# Side-chain changes in a minibinder against the acetolactate synthase 2 small subunit

The target was the small subunit of acetolactate synthase 2 from Gammaproteobacteria.

Target sequence: MKHTLFIVAKQRPEVLERLLRVTRHRGFSIINMQVHLNDEGLIEVNMQVQSARAVTLLSNQLDKLIDVTCCEVLNNANSAHCANE

Starting minibinder: MFELVEFEKIEYDEYGRGYARARFRKDENIVYIYALRDRGKVIFVIYTEINGEPTYEVELFPKSEIGAWFKEFSENAPPEVVEAVREFIEKFQ

Computed backbone of the complex, before any changes:
Amino acid sequence: MKHTLFIVAKQRPEVLERLLRVTRHRGFSIINMQVHLNDEGLIEVNMQVQSARAVTLLSNQLDKLIDVTCCEVLNNANSAHCANE
Amino acid sequence: MFELVEFEKIEYDEYGRGYARARFRKDENIVYIYALRDRGKVIFVIYTEINGEPTYEVELFPKSEIGAWFKEFSENAPPEVVEAVREFIEKFQ
Repeated sequence: MKHTLFIVAKQRPEVLERLLRVTRHRGFSIINMQVHLNDEGLIEVNMQVQSARAVTLLSNQLDKLIDVTCCEVLNNANSAHCANE
Repeated sequence: MFELVEFEKIEYDEYGRGYARARFRKDENIVYIYALRDRGKVIFVIYTEINGEPTYEVELFPKSEIGAWFKEFSENAPPEVVEAVREFIEKFQ
């Protein structure tokens, strides 16, 4: 199954490395990834992943990482709540 | 020029994943690079901090295309950053 995650994180050199390592360690393949700096000085990550495992296993772990402020699984039609709030 | 001050590389795991990370420094400026190989694809994360201005670049492409990607990268990035990335690629492979 493919899922899209929206992640907001602090601007640190190692934060994306940490994100990627956890994602692969949990058995998720990364299909696509886009990163932008926002007006608040945070990084916004859109990451498409694929696995037979439940995506909440990944999103819960990513949400707990140091420097990660939000991690949300996007549905096809829904906008990210982190960016809207 | 930028000097390599930290480097780590991990060989292949059972999924063919390998990674490397490097930190380059020149005065207050930093180039930090992390690369992951995953199922024939490469993900590069390039963080720069030049005169206090940070940037992130994330590139995902097939492993066979790293040379073509670097050629295009070298045309669009500051020369000293290009040299750091080149040194990293030589060590990553």

All structures and effects described here were computed, and none was confirmed by experiment.

## Y15H/R23N/Y32W/Y47W

The variant Y15H/R23N/Y32W/Y47W was predicted to impair binding relative to the starting design, which remained the template, the best design so far. In the template, binder Arg23 formed a salt bridge with target Glu14, while binder Tyr32 and Tyr47 rested against target Pro13. The variant could not be placed reliably, so the damaging change was not identified.

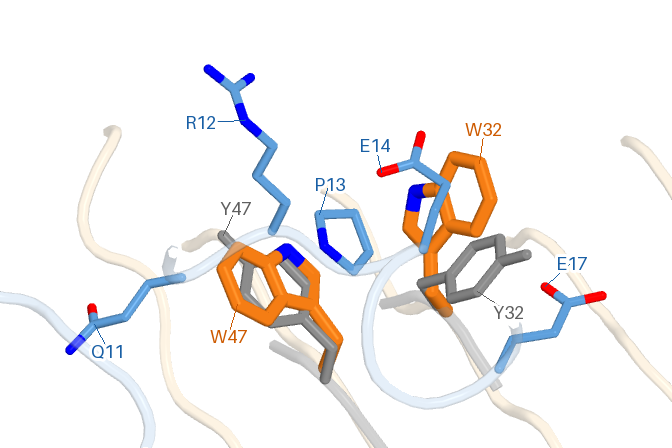
Y32W and Y47W near target Pro13, Glu14 and Glu17, with old side chains in gray, new ones in orange and target residues in blue. Each close-up shows one of several predicted models, with close polar atoms joined by dashes; the text goes by what most predictions agree on, which may be fewer bonds.

## Y12E

With Y12E, computed binding was essentially unchanged, and the template was retained. Neither tyrosine nor glutamate at this binder loop position made a lasting contact with the target.

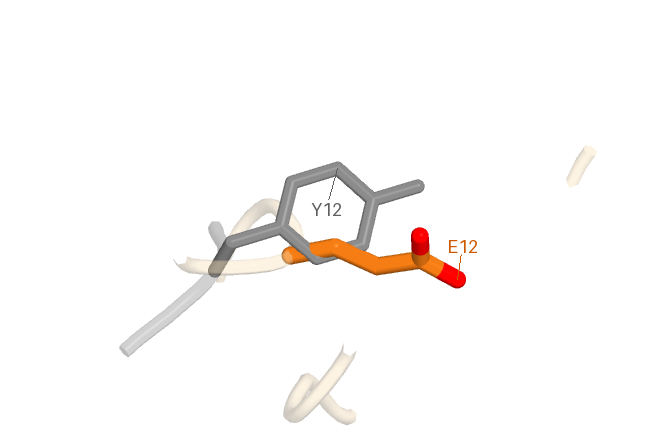
Y12E, with no target residue near enough to be drawn.

## D38Y/K41W/V58Y

Predicted affinity decreased sharply with D38Y/K41W/V58Y, and no dependable binding geometry emerged. Binder Val58, on the fifth strand, had fitted against target Met33 and Val35, whereas binder Asp38 and Lys41 had made little or no contact. Tyrosine may have been too bulky for the valine's site, although all three changes added bulk.

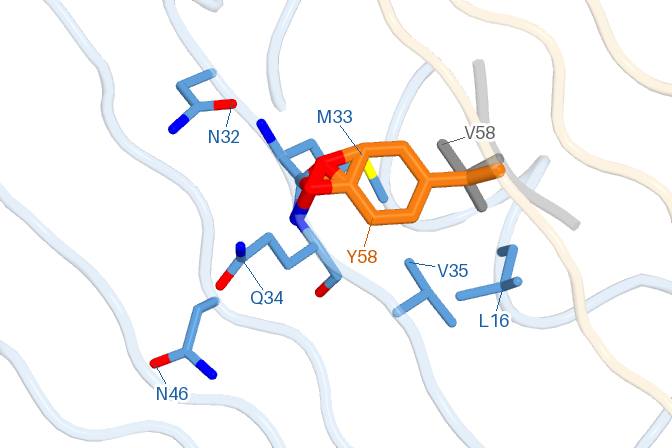
V58Y beside target Asn32, Met33, Gln34 and Val35.

## L36F/Y56W/L60I

L36F/Y56W/L60I was predicted to improve binding and became the template. Binder Phe36 kept the leucine's contact with target Arg24 and reached Leu20 and Ile30 as well. Binder Trp56 gave up the tyrosine's hydrogen bond to the target Arg12 backbone for one to Gln11, and extended its packing beyond Leu16 and Ile43 to Gln11, Arg12, Pro13, Val15 and Val35. Binder Ile60 settled against target Asn32. Greater burial of nonpolar surface plausibly explained the gain, though no change was tested alone.

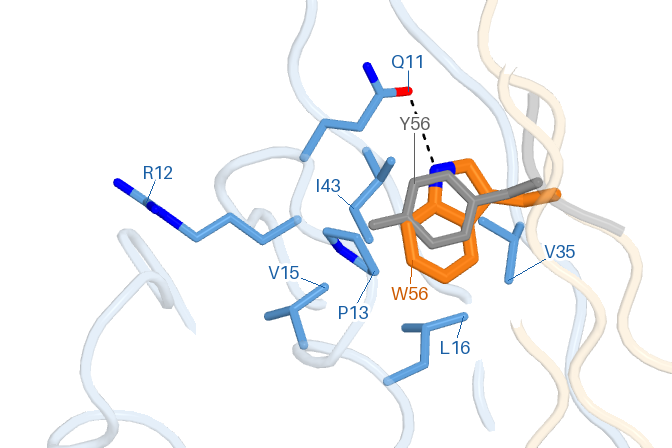
Y56W among target Gln11, Arg12, Pro13, Val15, Leu16, Val35 and Ile43.

## E14Y/Y34N/F36E

Computed binding went down steeply for E14Y/Y34N/F36E. On the binder's third strand, Asn34 still touched target Glu17 but lacked the tyrosine's contact with Leu20 and hydrogen bond to Arg24. Binder Glu36 paired with target Arg24 but lost Ile30, and binder position 14 stayed clear of the target. The new salt bridge apparently could not make up for removing two aromatic rings.

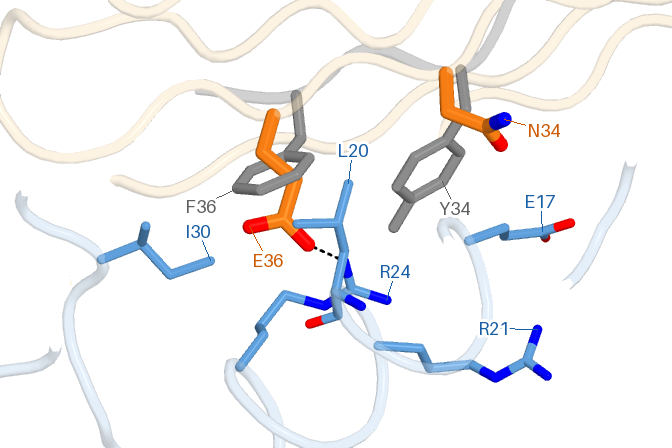
F36E and Y34N facing target Glu17, Leu20, Arg21, Arg24 and Ile30.

## Y19L/Y34H/R39H/W56M

Y19L/Y34H/R39H/W56M was predicted to impair binding severely. Binder Leu19 and His39 lost hydrogen bonds to target Arg21 and Ser29, respectively, and binder His34 retained only Glu17. Binder Met56 still met target Leu16, Val35 and Ile43, but no longer the Gln11–Pro13 loop or Val15. A flexible hydrophobic chain seemed an incomplete substitute for the broad indole ring.

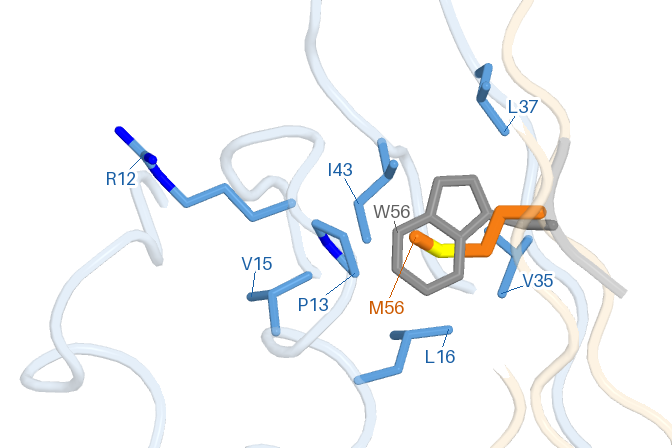
W56M near target Pro13, Val15, Leu16, Val35 and Ile43.

## F36E

F36E alone decreased predicted affinity. Binder Glu36 only grazed target Leu20 and Arg24 and lost Ile30, while the salt bridge to Arg24 was made by binder Asp38 instead. Binder Arg39 also lost its hydrogen bond to target Ser29. In this setting, glutamate appeared to surrender the ring's packing without gaining an ion pair of its own.

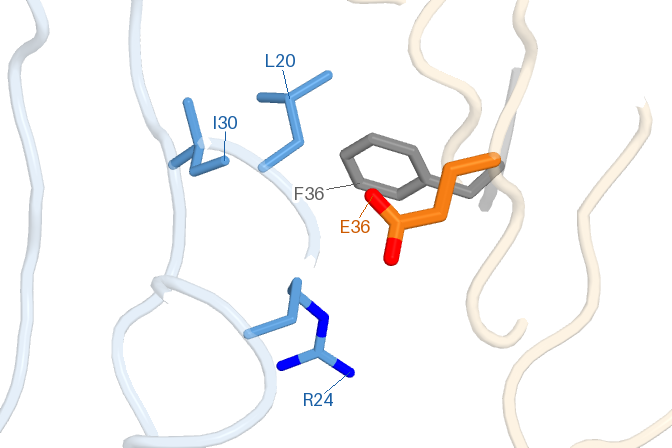
F36E opposite target Leu20, Arg24 and Ile30.

## G18Q/Y34R/V45Y/P54H

A large fall in computed binding followed G18Q/Y34R/V45Y/P54H, whose position on the target was uncertain. In the template, the backbone of binder Gly18 had hydrogen-bonded to target Arg24, and binder Val45 and Pro54 had touched target Leu16 and Gln11, respectively. Crowding at binder position 45, or a positive charge at 34 near the target's arginines, may have contributed.

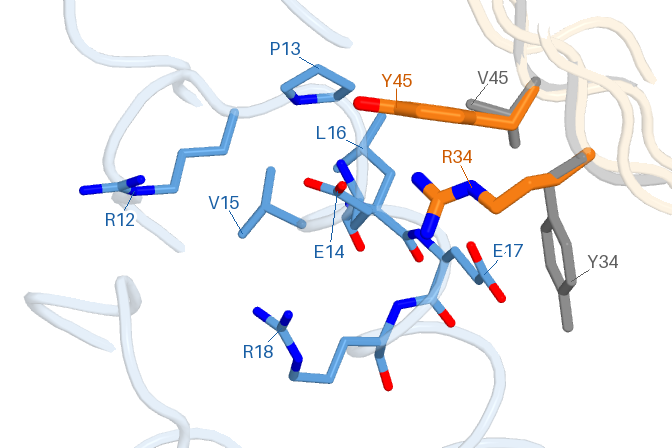
Y34R and V45Y, overlaid on the template's pose, near target Pro13, Leu16 and Glu17.

## Y32F/F36E/I60V/F61M

Predicted affinity increased with Y32F/F36E/I60V/F61M, and this variant replaced the template. Binder Phe32 stayed against target Pro13 and Glu14 without the tyrosine's hydrogen bond to Glu17, and this time binder Glu36 formed a salt bridge with target Arg24. Binder Val60 kept the contact with target Asn32, while Met61 made none.

Elsewhere, binder Arg21 now paired with target Glu14 as well as Glu17, and binder Lys41 hydrogen-bonded to the target Ile30 backbone. Removing the hydroxyl may have let the arginine engage both glutamates. Since F36E alone had lowered predicted affinity, the accompanying changes evidently mattered.

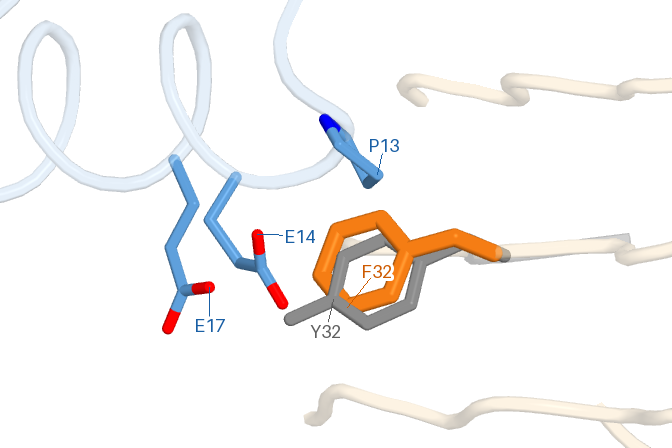
Y32F beside target Pro13, Glu14 and Glu17.

## F32M/E36Q/V58A

F32M/E36Q/V58A sent computed binding down markedly. Binder Met32 preserved the ring's contacts, but neutral Gln36 could only lean against target Arg24, and Ala58 kept target Met33 while losing Val35. The links from binder Arg21 to target Glu14 and from binder Lys41 to target Ile30 also disappeared. Weaker charge pairing and poorer filling probably acted together.

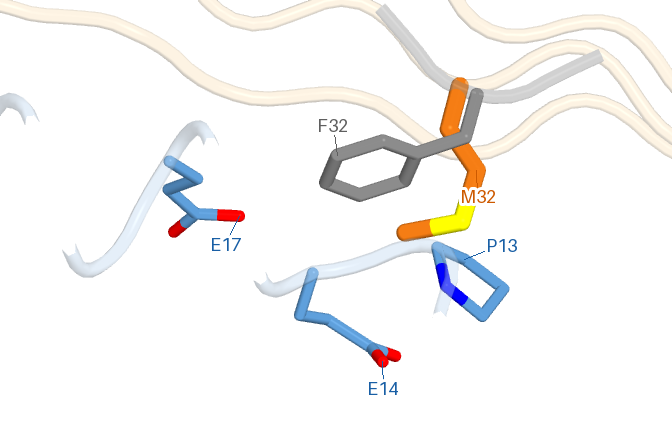
F32M next to target Pro13, Glu14 and Glu17.

## R17Y/F32Y/W56Y/V60I

R17Y/F32Y/W56Y/V60I was predicted to impair binding. In the binder's loop, Tyr17 lacked the arginine's hydrogen bond to the target Arg24 backbone. Binder Tyr56 reached target Leu37 and hydrogen-bonded to the Arg12 backbone, but left Pro13 and Val15 uncovered. Binder Tyr32 regained its hydrogen bond to target Glu17 while binder Arg21 lost Glu14, consistent with the hydroxyl interfering with that salt bridge.

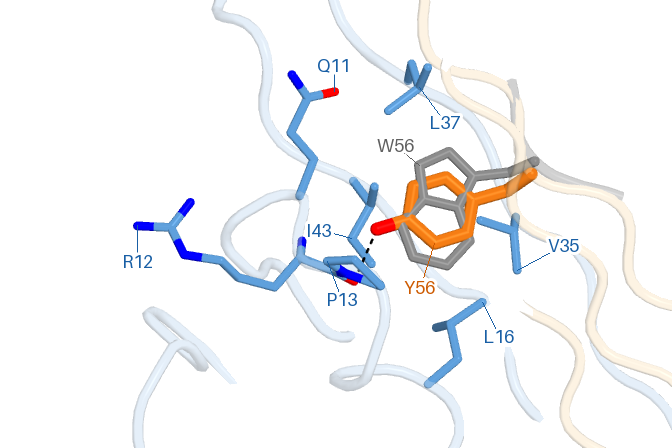
W56Y among target Gln11, Arg12, Pro13, Leu16, Val35, Leu37 and Ile43.

## E8N/R17K/R21P/D38E

Predicted affinity decreased for E8N/R17K/R21P/D38E. Binder Pro21 still touched target Glu17 but could form no salt bridge with it or with Glu14, and proline is generally ill suited to a strand. Binder Lys17 lost the hydrogen bond to the target Arg24 backbone, while binder positions 8 and 38 made little or no contact. The missing charge at 21 was the likeliest cause.

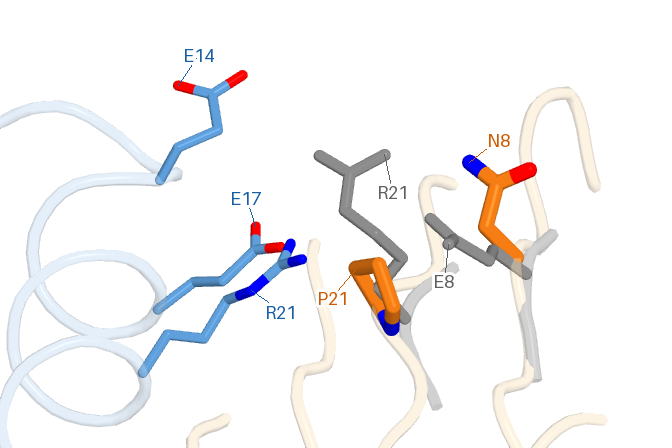
R21P and E8N, shown with target Glu14, Glu17 and Arg21.

## Y19R/F32Y/E36L/K41Y

Computed binding went down with Y19R/F32Y/E36L/K41Y. Binder Arg19 brought a like charge close to target Arg21, Leu36 exchanged the salt bridge to target Arg24 for simple packing, and Tyr41 lost the target Ile30 backbone. Once more, the return of binder Tyr32 coincided with loss of the pairing between binder Arg21 and target Glu14. Overall, the charges appeared less well matched.

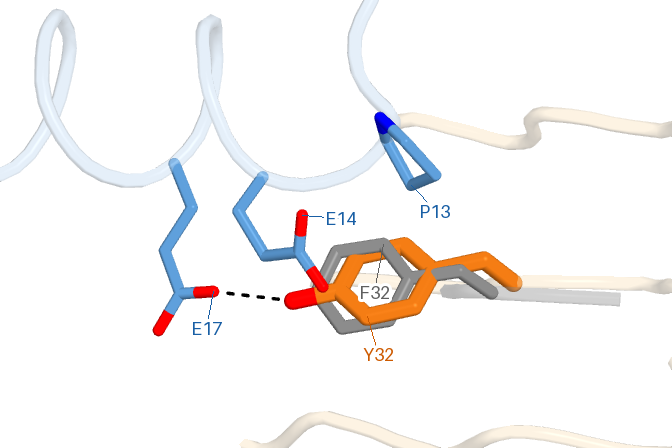
F32Y against target Pro13, Glu14 and Glu17.

## R21K/R23Q/F32I/R39M

The variant R21K/R23Q/F32I/R39M had a lower predicted affinity than the template. Binder Lys21 paired with target Glu17 alone, Gln23 lost the salt bridge to target Glu14, and Ile32 merely brushed target Pro13. Binder position 39 had contributed little beforehand. Target Glu14 was thus left without its charged partners or its aromatic cover, which probably accounted for the decline.

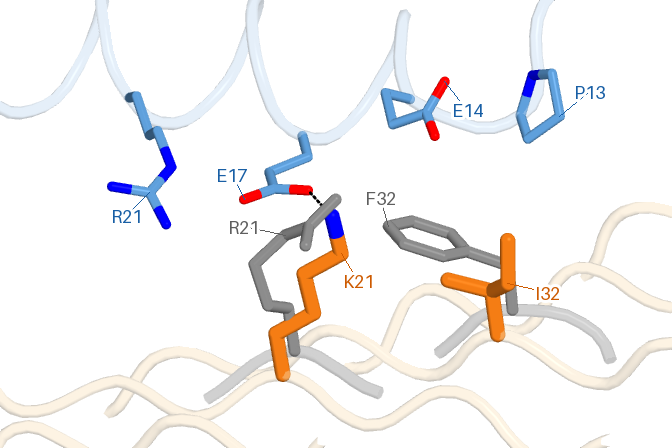
R21K and F32I near target Pro13, Glu14, Glu17 and Arg21.

## R17W/K41S/I43M/W56S

R17W/K41S/I43M/W56S was predicted to impair binding greatly and gave no trustworthy complex. All four binder positions had touched the target, including Ile43, which lay against target Leu20 and Ile30. Serine could hardly have filled the space of binder Trp56 over target Val15, Leu16 and Val35, but its share of the loss could not be separated.

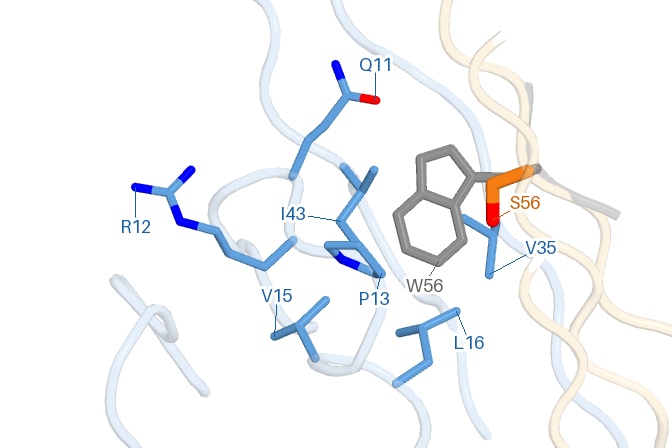
W56S, superimposed on the template's pose, near target Pro13, Val15, Leu16, Val35 and Ile43.

## R23V/F32M/Y34E

For R23V/F32M/Y34E, computed binding dropped substantially, and the binder's placement was unresolved. The changes removed a salt bridge to target Glu14 and the rings covering target Pro13 and Leu20. Binder Glu34 would also have put a negative charge beside target Glu17, a possible source of repulsion.

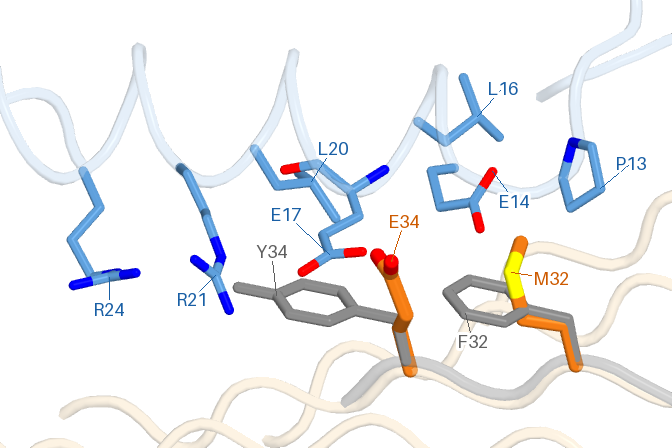
Y34E and F32M, laid onto the template's pose, near target Pro13, Glu14, Glu17 and Leu20.

## R21Q/F32R/E36R

A large decrease in predicted affinity accompanied R21Q/F32R/E36R, again without a credible docked structure. Binder Gln21 lacked the charge that had paired with target Glu14 and Glu17, and Arg32 replaced the ring on target Pro13. Binder Arg36 would presumably have repelled target Arg24, the glutamate's former partner.

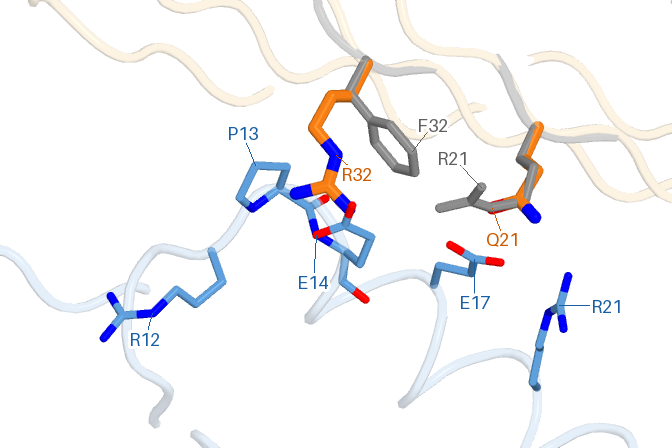
F32R and R21Q, placed in the template's pose, near target Pro13, Glu14, Glu17 and Arg21.

## R23W

The single change R23W was predicted to improve binding and was carried forward as the template. On the binder's second strand, Trp23 traded the salt bridge to target Glu14 for packing against Pro13 and Glu14. Meanwhile, binder Tyr12 took over from Arg17 at target Arg24, contacting it and forming a hydrogen bond. Because binder Arg21 still paired with target Glu14, a broad ring over the loop was probably worth more than another positive charge.

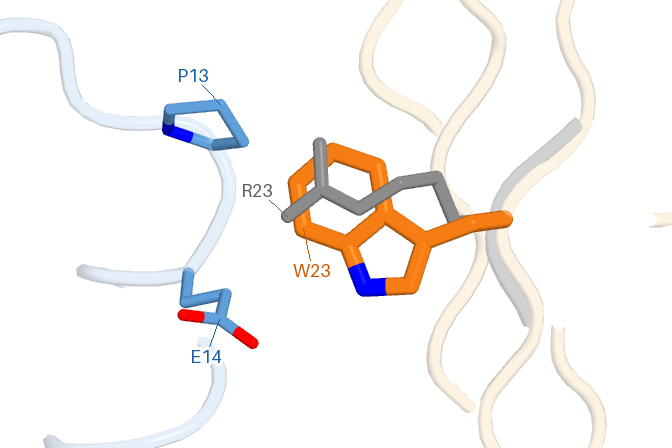
R23W beside target Pro13 and Glu14.

## R21K/F32Y/R39G/K41E

Computed binding went down heavily with R21K/F32Y/R39G/K41E, so the template stood. Binder Lys21 paired only with target Glu17, to which Tyr32 again hydrogen-bonded, and binder Glu41 could not donate the lysine's hydrogen bond to the target Ile30 backbone. Binder position 39 made no contact either way. Binder Tyr12 also lost target Arg24, and Trp56 lost target Val15, suggesting a loosening across the interface.

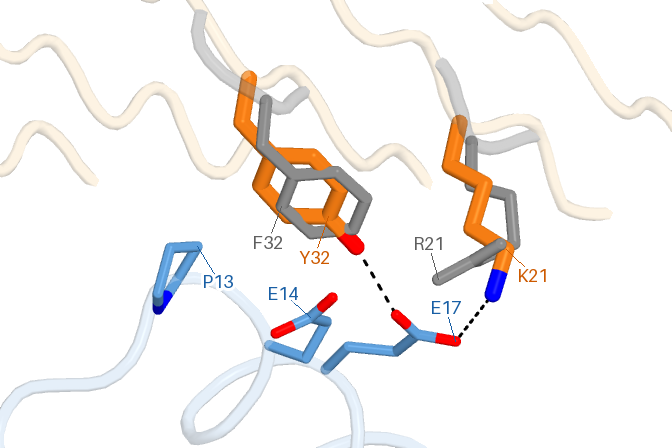
F32Y and R21K near target Pro13, Glu14 and Glu17.

## The resulting design

The best design was the R23W variant, which differed from the start by R23W/Y32F/L36E/Y56W/L60V/F61M. Its predicted affinity was far higher than that of the starting design, and its interface was modelled with confidence.

Final sequence: MFELVEFEKIEYDEYGRGYARAWFRKDENIVFIYAERDRGKVIFVIYTEINGEPTWEVEVMPKSEIGAWFKEFSENAPPEVVEAVREFIEKFQ

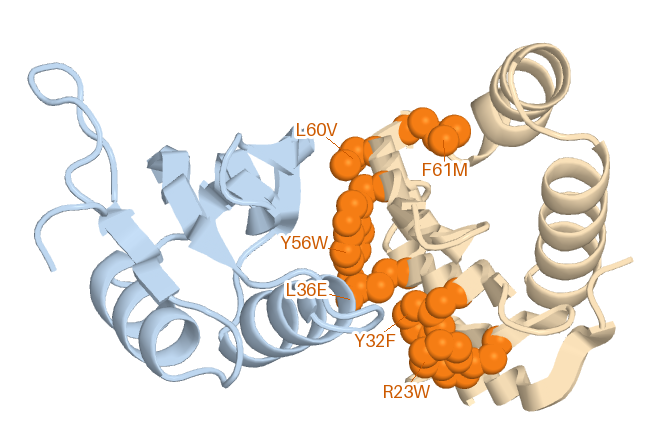
The whole final complex, with the target in pale blue, the binder in pale orange and side chains that differ from the start as orange spheres.

## What the predictions favored

The predictions favored aromatic cover for the target's Gln11–Glu14 loop and the adjoining helix. Binder Trp56 spanned that loop and the hydrophobic patch of target Val15, Leu16, Val35 and Ile43. Binder Trp23 and Phe32 covered target Pro13 and Glu14, and binder Tyr34 lay over target Glu17 and Leu20. Compact aliphatic residues completed the surface, with binder Ile43 at target Leu20 and Ile30, Val45 at Leu16, and Val58 at Met33 and Val35.

Around this packing, the favored binder offered arginine at 21 for target Glu14 and Glu17, lysine at 41 for the target Ile30 backbone, and tyrosines at 19 and 12 for target Arg21 and Arg24, respectively. Binder position 36 depended on context: glutamate appeared useful only when it paired with target Arg24 and the neighboring rings were intact.

The predictions disfavored variants that shrank binder Trp56, replaced Tyr34 or Arg21, restored the hydroxyl at 32, put bulky rings at 45 or 58, or set positive charges against target Arg21 and Arg24. These cautions rested on combined changes, and R23W was the only predicted gain traced to a single change.